# Side-chain edits in a minibinder against a CBS domain-containing protein

The target was a CBS domain-containing protein from Planctomycetota.

Target sequence: MKTEVVTVEKGTAVIEAIGKLVKHNFTGLPVVDRENRVVGILSEKDVLALAISMDENPEEAGHKELKVEDFMTKDVVCVEATDSFTALCNCLMKNKFRRVPVVANGKLVGIISRKDIIAEIMNLQG

Starting binder sequence: HKKLKLEEMNEIMEMITELVKKLDKKDQKEFNRLEKKFINASSKKDQKKVVKELKKFAKRLMKKYKKEGDEELEHAAMLIFVLLVLYFFLLFQ

The predicted pose of the binder on its target:
């Protein structure tokens, strides 16, 4: 689990959020409020859909300031920091997300990926 | 503000440049050829034609790397397309 998590705050310009996706080579970026609560994820799919829309309708895109919360996925499945390894594995298997935010008392404390889980399994086997 | 717009465009182009370095050598050469074509274009009409070529090229790379099963390069190609759309949206505003 990585505890130093790159996020963007609600209200951030979507261009800035895309920059973080590129800089860190992420496929998704957690969106948090001012109290560090997870309010969504800006995914690779969301960003591509935005770009396609802008390319097809450039005049419409120029009329609105684009914020991350306007395009992010809001139905975010998180796990609790106290959840078992089995519960975490089940969450990742069911939800098709590559990365899952970890919360404690409603606040983001980390992020776990399928790569992290695979690495843990390999270490146990090995 | 014009100054903030230019800074954003420079940052976007730097990100595109770094992503292009990840591509296969042949694809890097084609991107560089198209970039030079854009820089050397003498009119906005010609520039817009090259922009269409650049965006079309990025879409072809997405499909190519997806067929090859290279998820990392497919992702890089997707981000190049996104950034090209943003860059030229800002440029032609």
């Amino acid at each position: 689990m990585k505890t130093e998590v790159v996020t963007v705050e609600k209200g951030t310009a979507v261009i800035e959020a895309i920059g973080k996706l590129v800089k860190h080579n992420f496929t998704g970026l957690p969106v948090v409020d001012r109290e560090n609560r997870v309010v969504g994820i800006l995914s690779e799919k969301d960003v591509l859909a935005l770009a396609i829309s802008m390319d097809e309708n450039p005049e419409e895109a120029g009329h609105k300031e684009l914020k991350v919360e306007d395009f992010m996925t809001k139905d975010v499945v998180c796990v609790e920091a106290t959840d078992s390894f089995t519960a975490l594995c089940n969450c990742l298997m069911k939800n098709k997300f590559r990365r899952v935010p970890v919360v404690a008392n409603g606040k983001l404390v980390g992020i776990i990926s399928r790569k992290d889980i695979i690495a843990e399994i390999m270490n146990l086997q090995g | 503000h014009k100054k903030l717009k230019l800074e954003e465009m420079n940052e976007i182009m730097e990100m595109i440049t770094e992503l292009v370095k990840k591509l296969d050598k042949k694809d890097q050469k084609e991107f560089n050829r198209l970039e030079k074509k854009f820089i050397n274009a003498s009119s906005k009409k010609d520039q817009k034609k090259v922009v269409k070529e650049l965006k079309k090229f990025a879409k072809r790379l997405m499909k190519k790397y997806k067929k090859e099963g290279d998820e990392e390069l497919e992702h890089a190609a997707m981000l190049i397309f996104v950034l090209l759309v943003l860059y030229f949206f800002l440029l032609f505003q």

All structures and outcomes described here were computed, and none was measured.

## Helix 4 and the surface around target E44 and L48

The first mutant carried the binder edits L19→K and M78→N, and its predicted binding was on par with that of the incumbent, the starting design. Lysine gave up leucine's contact with target V22, while asparagine kept target L48 but lost E44. The binder also shifted, bringing its F81 against target I52 and D55, which may have offset the losses. Neither edit was kept.

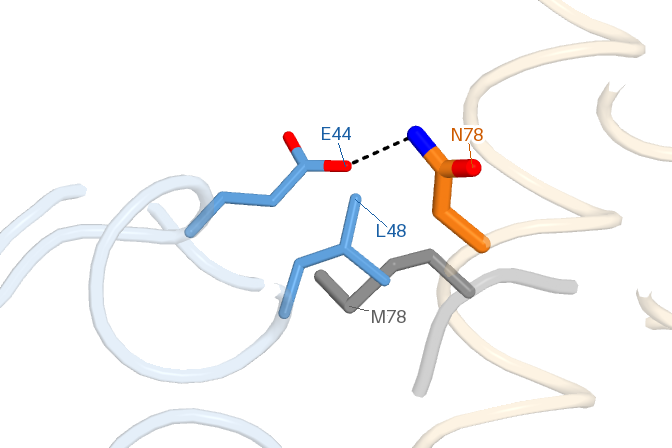
The M78→N edit beside target E44 and L48, with the old side chain in gray, the new one in orange and target residues in blue. Only one of the repeated predictions is pictured each time, with dashes for its possible hydrogen bonds; the description keeps to bonds found in a majority of the models.

The M62→L, H75→N mutant was built from the same incumbent and was predicted to be the weaker binder. On helix 4, H75 had hydrogen-bonded to target E44 and the F26 backbone while resting against T27. The shorter asparagine only grazed E44. Since binder M62 had merely brushed target L48, the lost histidine contacts seemed the likelier cause.

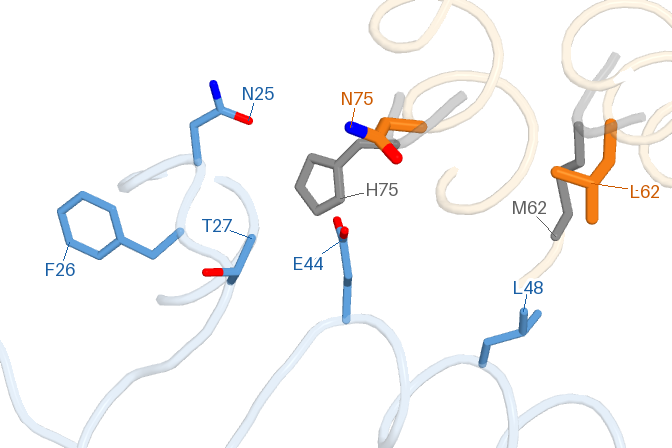
The H75→N and M62→L edits with target N25, F26, T27, E44 and L48.

When E72→N and M78→G were introduced, predicted binding was essentially unchanged, and the incumbent stayed. Binder position 72 remained at the fringe of target N25. Glycine surrendered nearly all of methionine's contact with target E44 and L48, while binder F81 again picked up I52. Position 78 thus appeared tolerant despite lying in the interface.

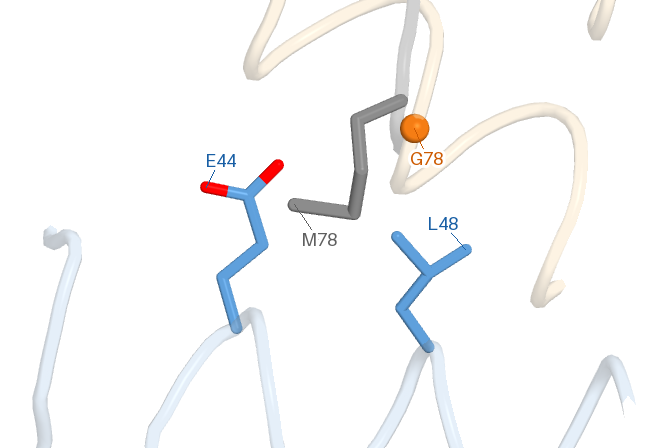
The M78→G edit with target E44 and L48.

Of the incumbent and the H75→R, F89→R mutant, the better predicted binder was the mutant. R75 formed a salt bridge with target E44 and hydrogen bonds to N25 and the backbones of L21 and F26. Farther along helix 4, R89 preserved phenylalanine's contact with target M54 and A61 and added hydrogen bonds to the G62 and K64 backbones. Arginine plausibly suited both sites because its long stem can lie along a surface while its tip donates hydrogen bonds to loop carbonyls. Their shares of the gain could not be separated, and both were carried into the new incumbent.

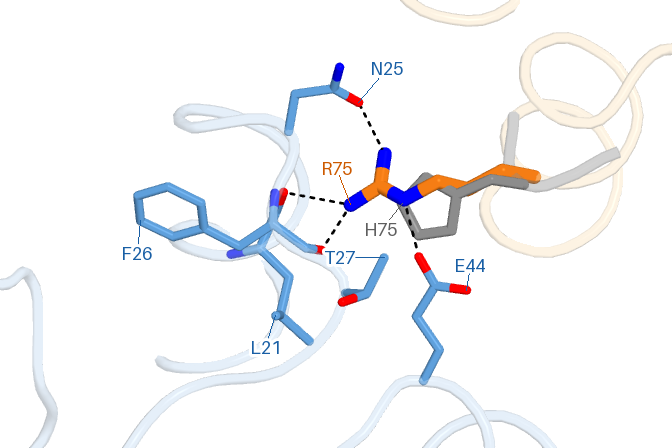
The H75→R edit with target L21, N25, F26, T27 and E44.

## Contacts along the target's helices

After E8→V and E71→I, computed binding matched that of the incumbent. Valine on the binder's helix 1 settled against target I15, which glutamate had scarcely reached, and position 71 had no lasting contact in either form. The added nonpolar contact brought no evident benefit, and the edits were dropped.

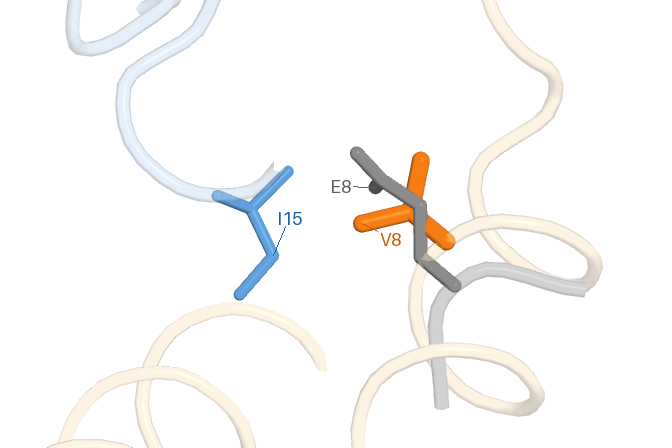
The E8→V edit beside target I15.

The next mutant combined K22→Y with F81→L and was predicted to bind far more weakly. The ring of binder F81 had spanned target L48, A51 and D55, whereas leucine only skimmed L48. Binder K22 had offered just a marginal contact with target N25, which tyrosine lost. The damage therefore probably came from replacing a broad ring with a smaller, branched side chain.

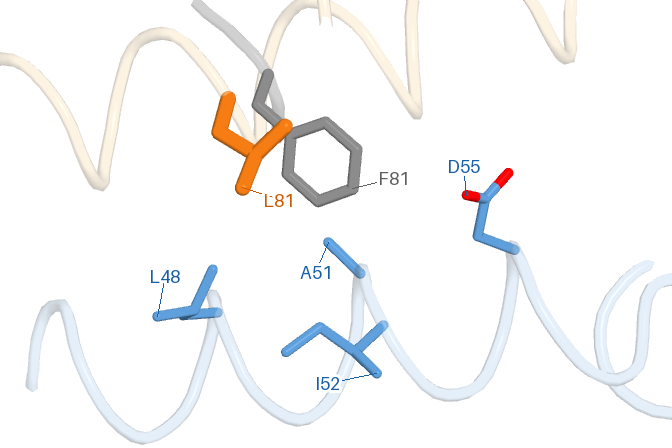
The F81→L edit with target L48, A51, I52 and D55.

Pairing K55→I with F81→L greatly weakened predicted binding. Leucine again left the ring's patch mostly uncovered, and isoleucine removed the salt bridge from binder K55, on helix 3, to target D55. Both edits thus withdrew contacts from the same aspartate, and a new contact between binder L83 and target I18 evidently did not compensate.

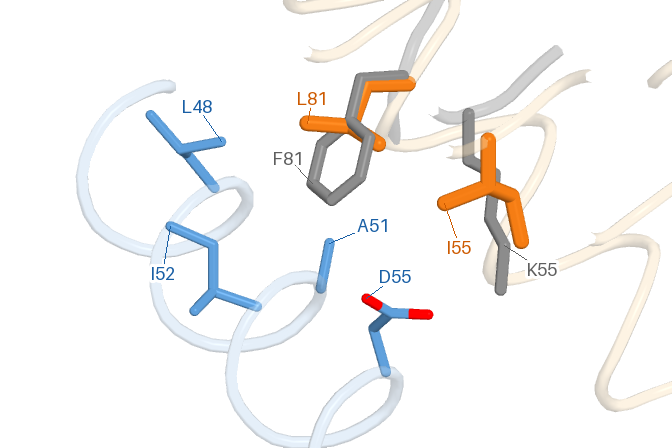
The F81→L and K55→I edits with target L48, A51, I52 and D55.

Between the incumbent and the L79→M, F92→R mutant, the prediction favored the mutant. Leucine had rested on target V22, but the longer, more flexible methionine lay against E44 and V47. F92 had made no persistent contact, whereas arginine hydrogen-bonded to the backbone of target P58, extending the interface at the end of helix 4. Nearby residues adjusted too: binder E72 bonded to target N25, and binder R75 exchanged the L21 backbone for that of N25, although it now lay near the like-charged target R98. Either edit could have driven the gain, and this mutant became the incumbent.

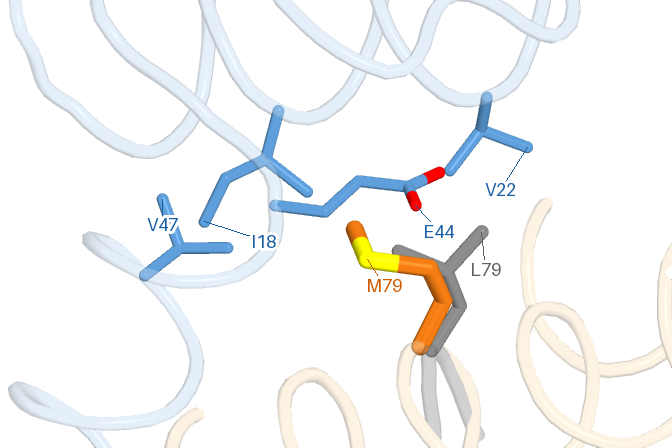
The L79→M edit with target I18, V22, E44 and V47.

With E8→L and F81→L, predicted binding was worse than that of the new incumbent. Binder L8 reached target I15, much as valine had, while L81 again lost A51 and D55 and hardly met L48. Every mutant containing F81→L had fallen behind, whatever the accompanying edit, which pointed to the ring as an anchor.

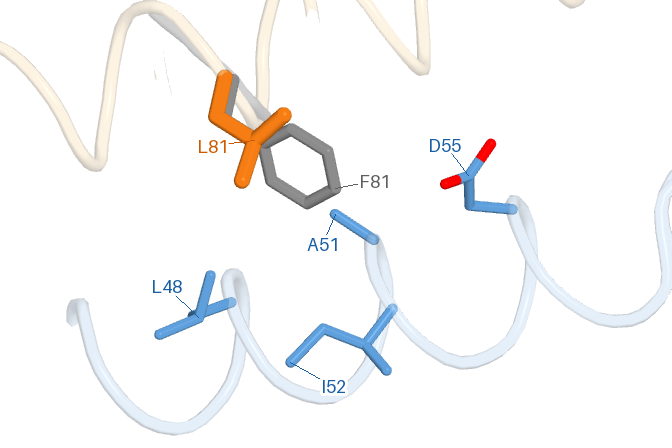
The F81→L edit with target L48, A51, I52 and D55.

The L83→M, L86→T mutant was predicted to be much the weaker binder. Position 83 moved from target I18 to V22, and position 86 from target M54 to I15. The binder also lost the contact of L19 with target V22, the salt bridge of E71 with target R98 and the bond of E72 to target N25. Threonine is smaller, more polar and less favorable in a helix than leucine, so it may have unsettled this nonpolar face, though methionine could have contributed.

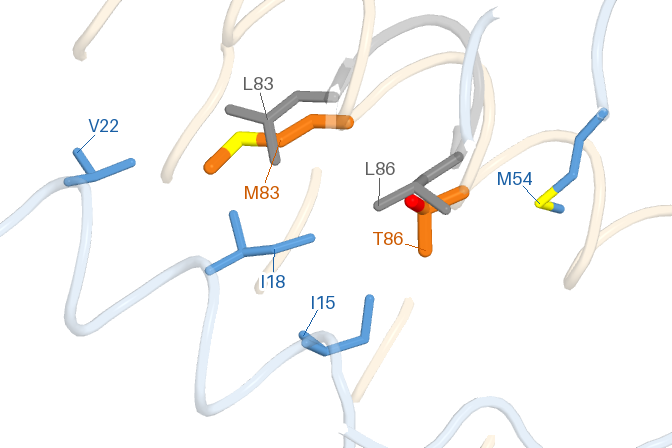
The L86→T and L83→M edits with target I15, I18, V22 and M54.

## Binder position 75 and the target loop at N25

Introducing D24→E and R75→H weakened predicted binding. Binder position 24 lay in a loop and engaged the target with neither side chain, so this mutant came close to isolating position 75. Histidine still hydrogen-bonded to target N25 and E44, but lost the salt bridge and the backbone bonds to N25 and F26. Arginine's reach and charge apparently outweighed any repulsion from target R98.

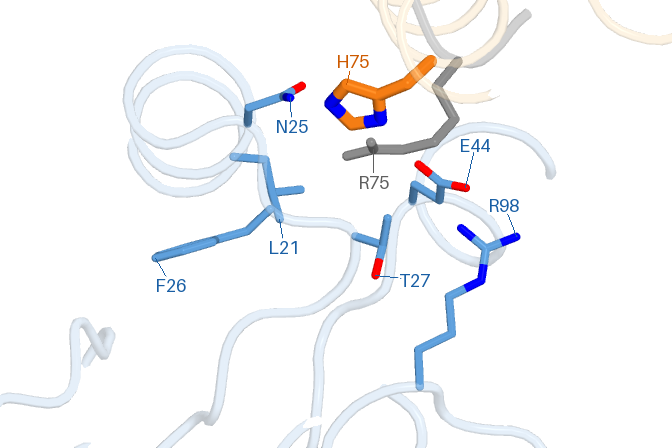
The R75→H edit with target L21, N25, F26, T27, E44 and R98.

Of the incumbent and the R75→F, L86→T mutant, the incumbent was by far the better predicted binder. Phenylalanine lay against target N25, F26, T27 and E44 but could provide neither hydrogen bonds nor charge. Threonine again left target M54 for I15. Filling the polar site was seemingly insufficient, although the blame could not be divided between the edits.

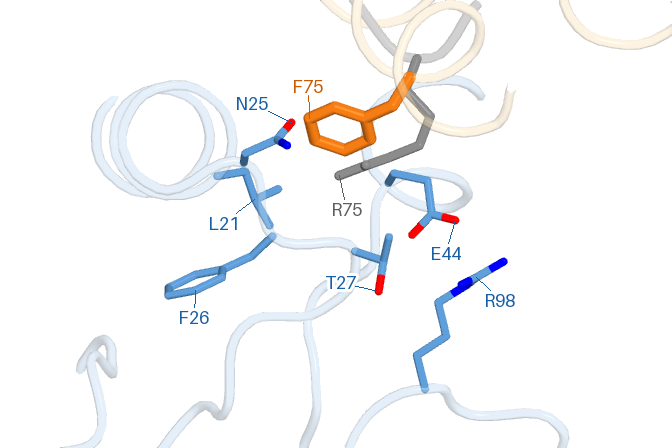
The R75→F edit with target L21, N25, F26, T27, E44 and R98.

Binding after R75→K and M79→L was computed to be far worse than the incumbent's. Lysine retained the salt bridge to target E44 but none of the hydrogen bonds to N25 and F26, while leucine traded target E44 and V47 for F26. The result suggested that charge alone could not replace arginine's broad hydrogen-bonding head, but the reversion at position 79 may also have mattered.

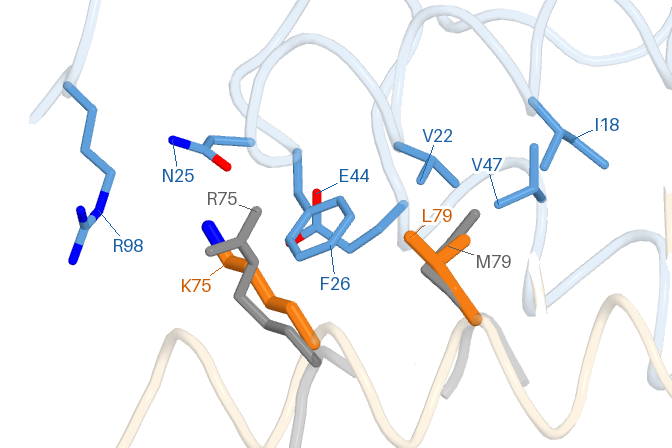
The R75→K and M79→L edits with target I18, V22, N25, F26, E44, V47 and R98.

## Binder positions 81 and 89

The F81→P, R89→W mutant was built next and was expected to bind far more weakly than the incumbent. Proline abandoned target L48, A51 and D55 and, lacking a backbone amide hydrogen, probably strained helix 4. Tryptophan covered target M54, A61 and L66 but lost the bonds to the G62 and K64 backbones. The salt bridge from binder K59 to target D55 also disappeared. With so disruptive a partner, tryptophan could not be judged alone.

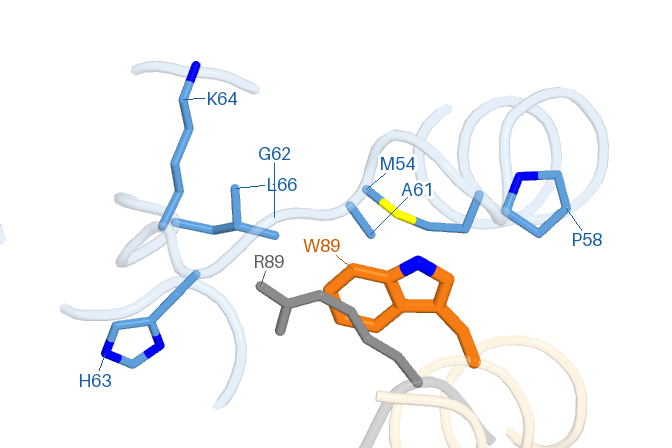
The R89→W edit with target M54, P58, A61, G62, H63, K64 and L66.

When F81→H and R89→M were introduced, modelled binding declined. Histidine made only glancing contact with target L48 and D55, suggesting that a smaller, polar ring could not stand in for phenylalanine. Methionine lay against target M54 and A61 much as an arginine stem might, but had no donor for the loop backbone. Either loss could have explained the decline.

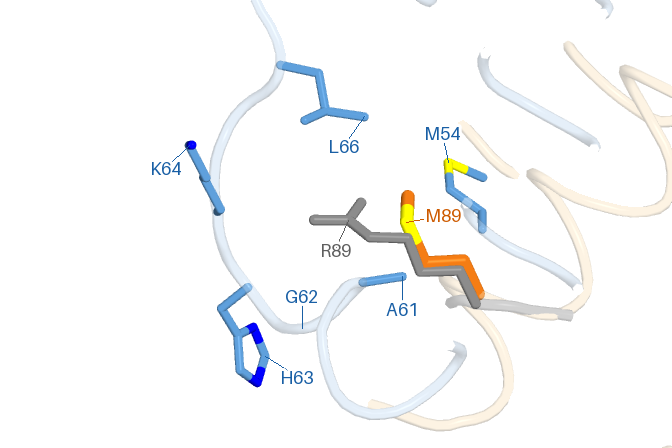
The R89→M edit with target M54, A61, G62, H63, K64 and L66.

## The flanks near target V22 and R98

Between the incumbent and the L19→F, E71→I mutant, the prediction strongly favored the incumbent. Phenylalanine kept the contact with target V22, but isoleucine removed the salt bridge to target R98. Binder E72 and R75 each lost a bond to target N25, and binder M79 left target V47. E71→I had been tolerated earlier, when that salt bridge was absent, so its cost may have depended on the background. Alternatively, the bulkier F19 may have displaced its neighbors.

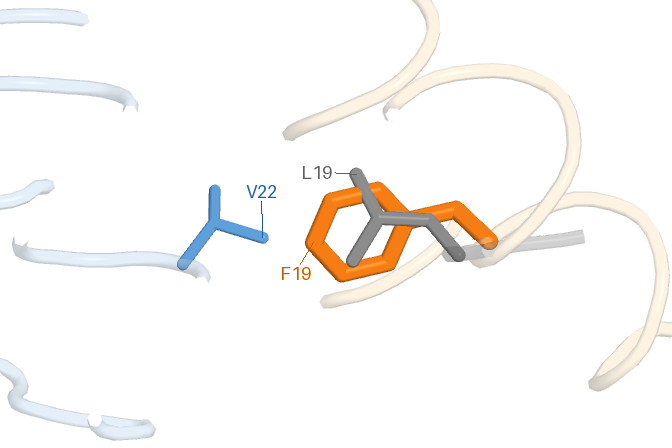
The L19→F edit beside target V22.

After E71→D and R75→H, predicted binding fell below that of the incumbent. Aspartate kept the negative charge but was apparently too short to pair with target R98. Histidine again lacked the salt bridge to target E44 and the backbone bonds to N25 and F26. Because the earlier R75→H mutant had also fallen behind, no separate cost could be assigned to aspartate.

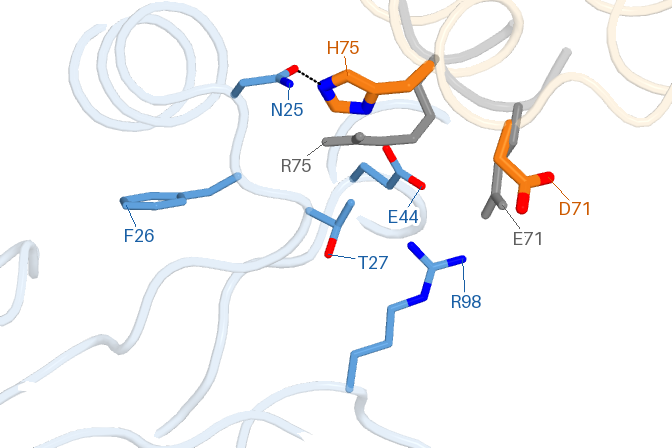
The R75→H and E71→D edits with target N25, F26, T27, E44 and R98.

The L19→A, L83→I mutant was predicted to be a far weaker binder than the incumbent. Alanine no longer reached target V22, and the β-branched isoleucine only brushed target I18 and V22. Since an earlier mutant with lysine at position 19 had lost V22 without penalty, that contact alone was an incomplete explanation. Thinning both neighboring contacts together may have mattered more.

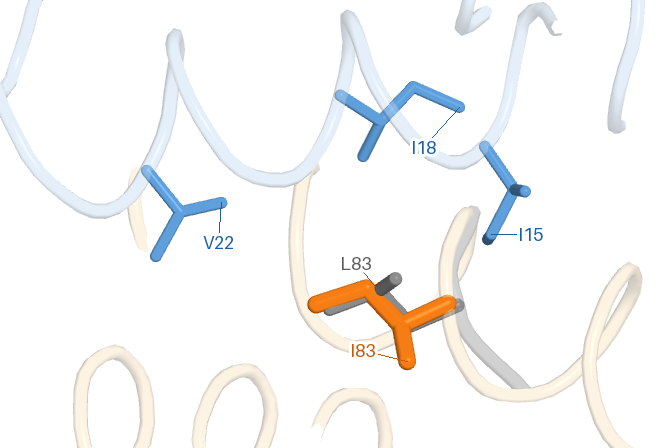
The L83→I edit with target I15, I18 and V22.

## The resulting interface

The best design overall carried H75→R, L79→M, F89→R and F92→R. It was predicted to bind far better than the starting design, with a confidently modelled interface.

Final binder sequence: HKKLKLEEMNEIMEMITELVKKLDKKDQKEFNRLEKKFINASSKKDQKKVVKELKKFAKRLMKKYKKEGDEELERAAMMIFVLLVLYFRLLRQ

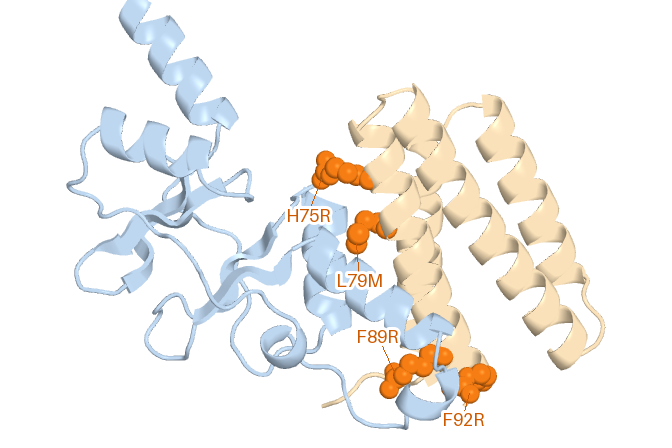
The whole final complex, with the target in pale blue, the binder in pale orange and the side chains that differ from the start as orange spheres.

The predictions favored a binder whose helix 4 presented a nonpolar middle with long, polar side chains at either end. In the middle, F81 covered target L48, A51 and D55, supported by binder V82 and V85, while L83 and L86 met target I18 and M54. Binder M79, against target E44 and V47, belonged to a favorable pair of edits. At one end, arginine at position 75 had the best support, joining target E44 to the N25–F26 backbone. At the other, R89 and R92 bonded to the target backbone at G62, K64 and P58, though neither was tested alone. Salt bridges from binder K55 and K59 to target D55, and from binder E71 to target R98, lined the edges.

The predictions argued against a smaller or more polar residue at binder position 81 and against replacing R75, even with lysine. They also disfavored, always within paired edits, threonine at 86, methionine or isoleucine at 83, alanine or phenylalanine at 19, and side chains at 89 that could not bond to the loop. Position 78 appeared permissive, and added nonpolar contact at position 8 brought no evident gain.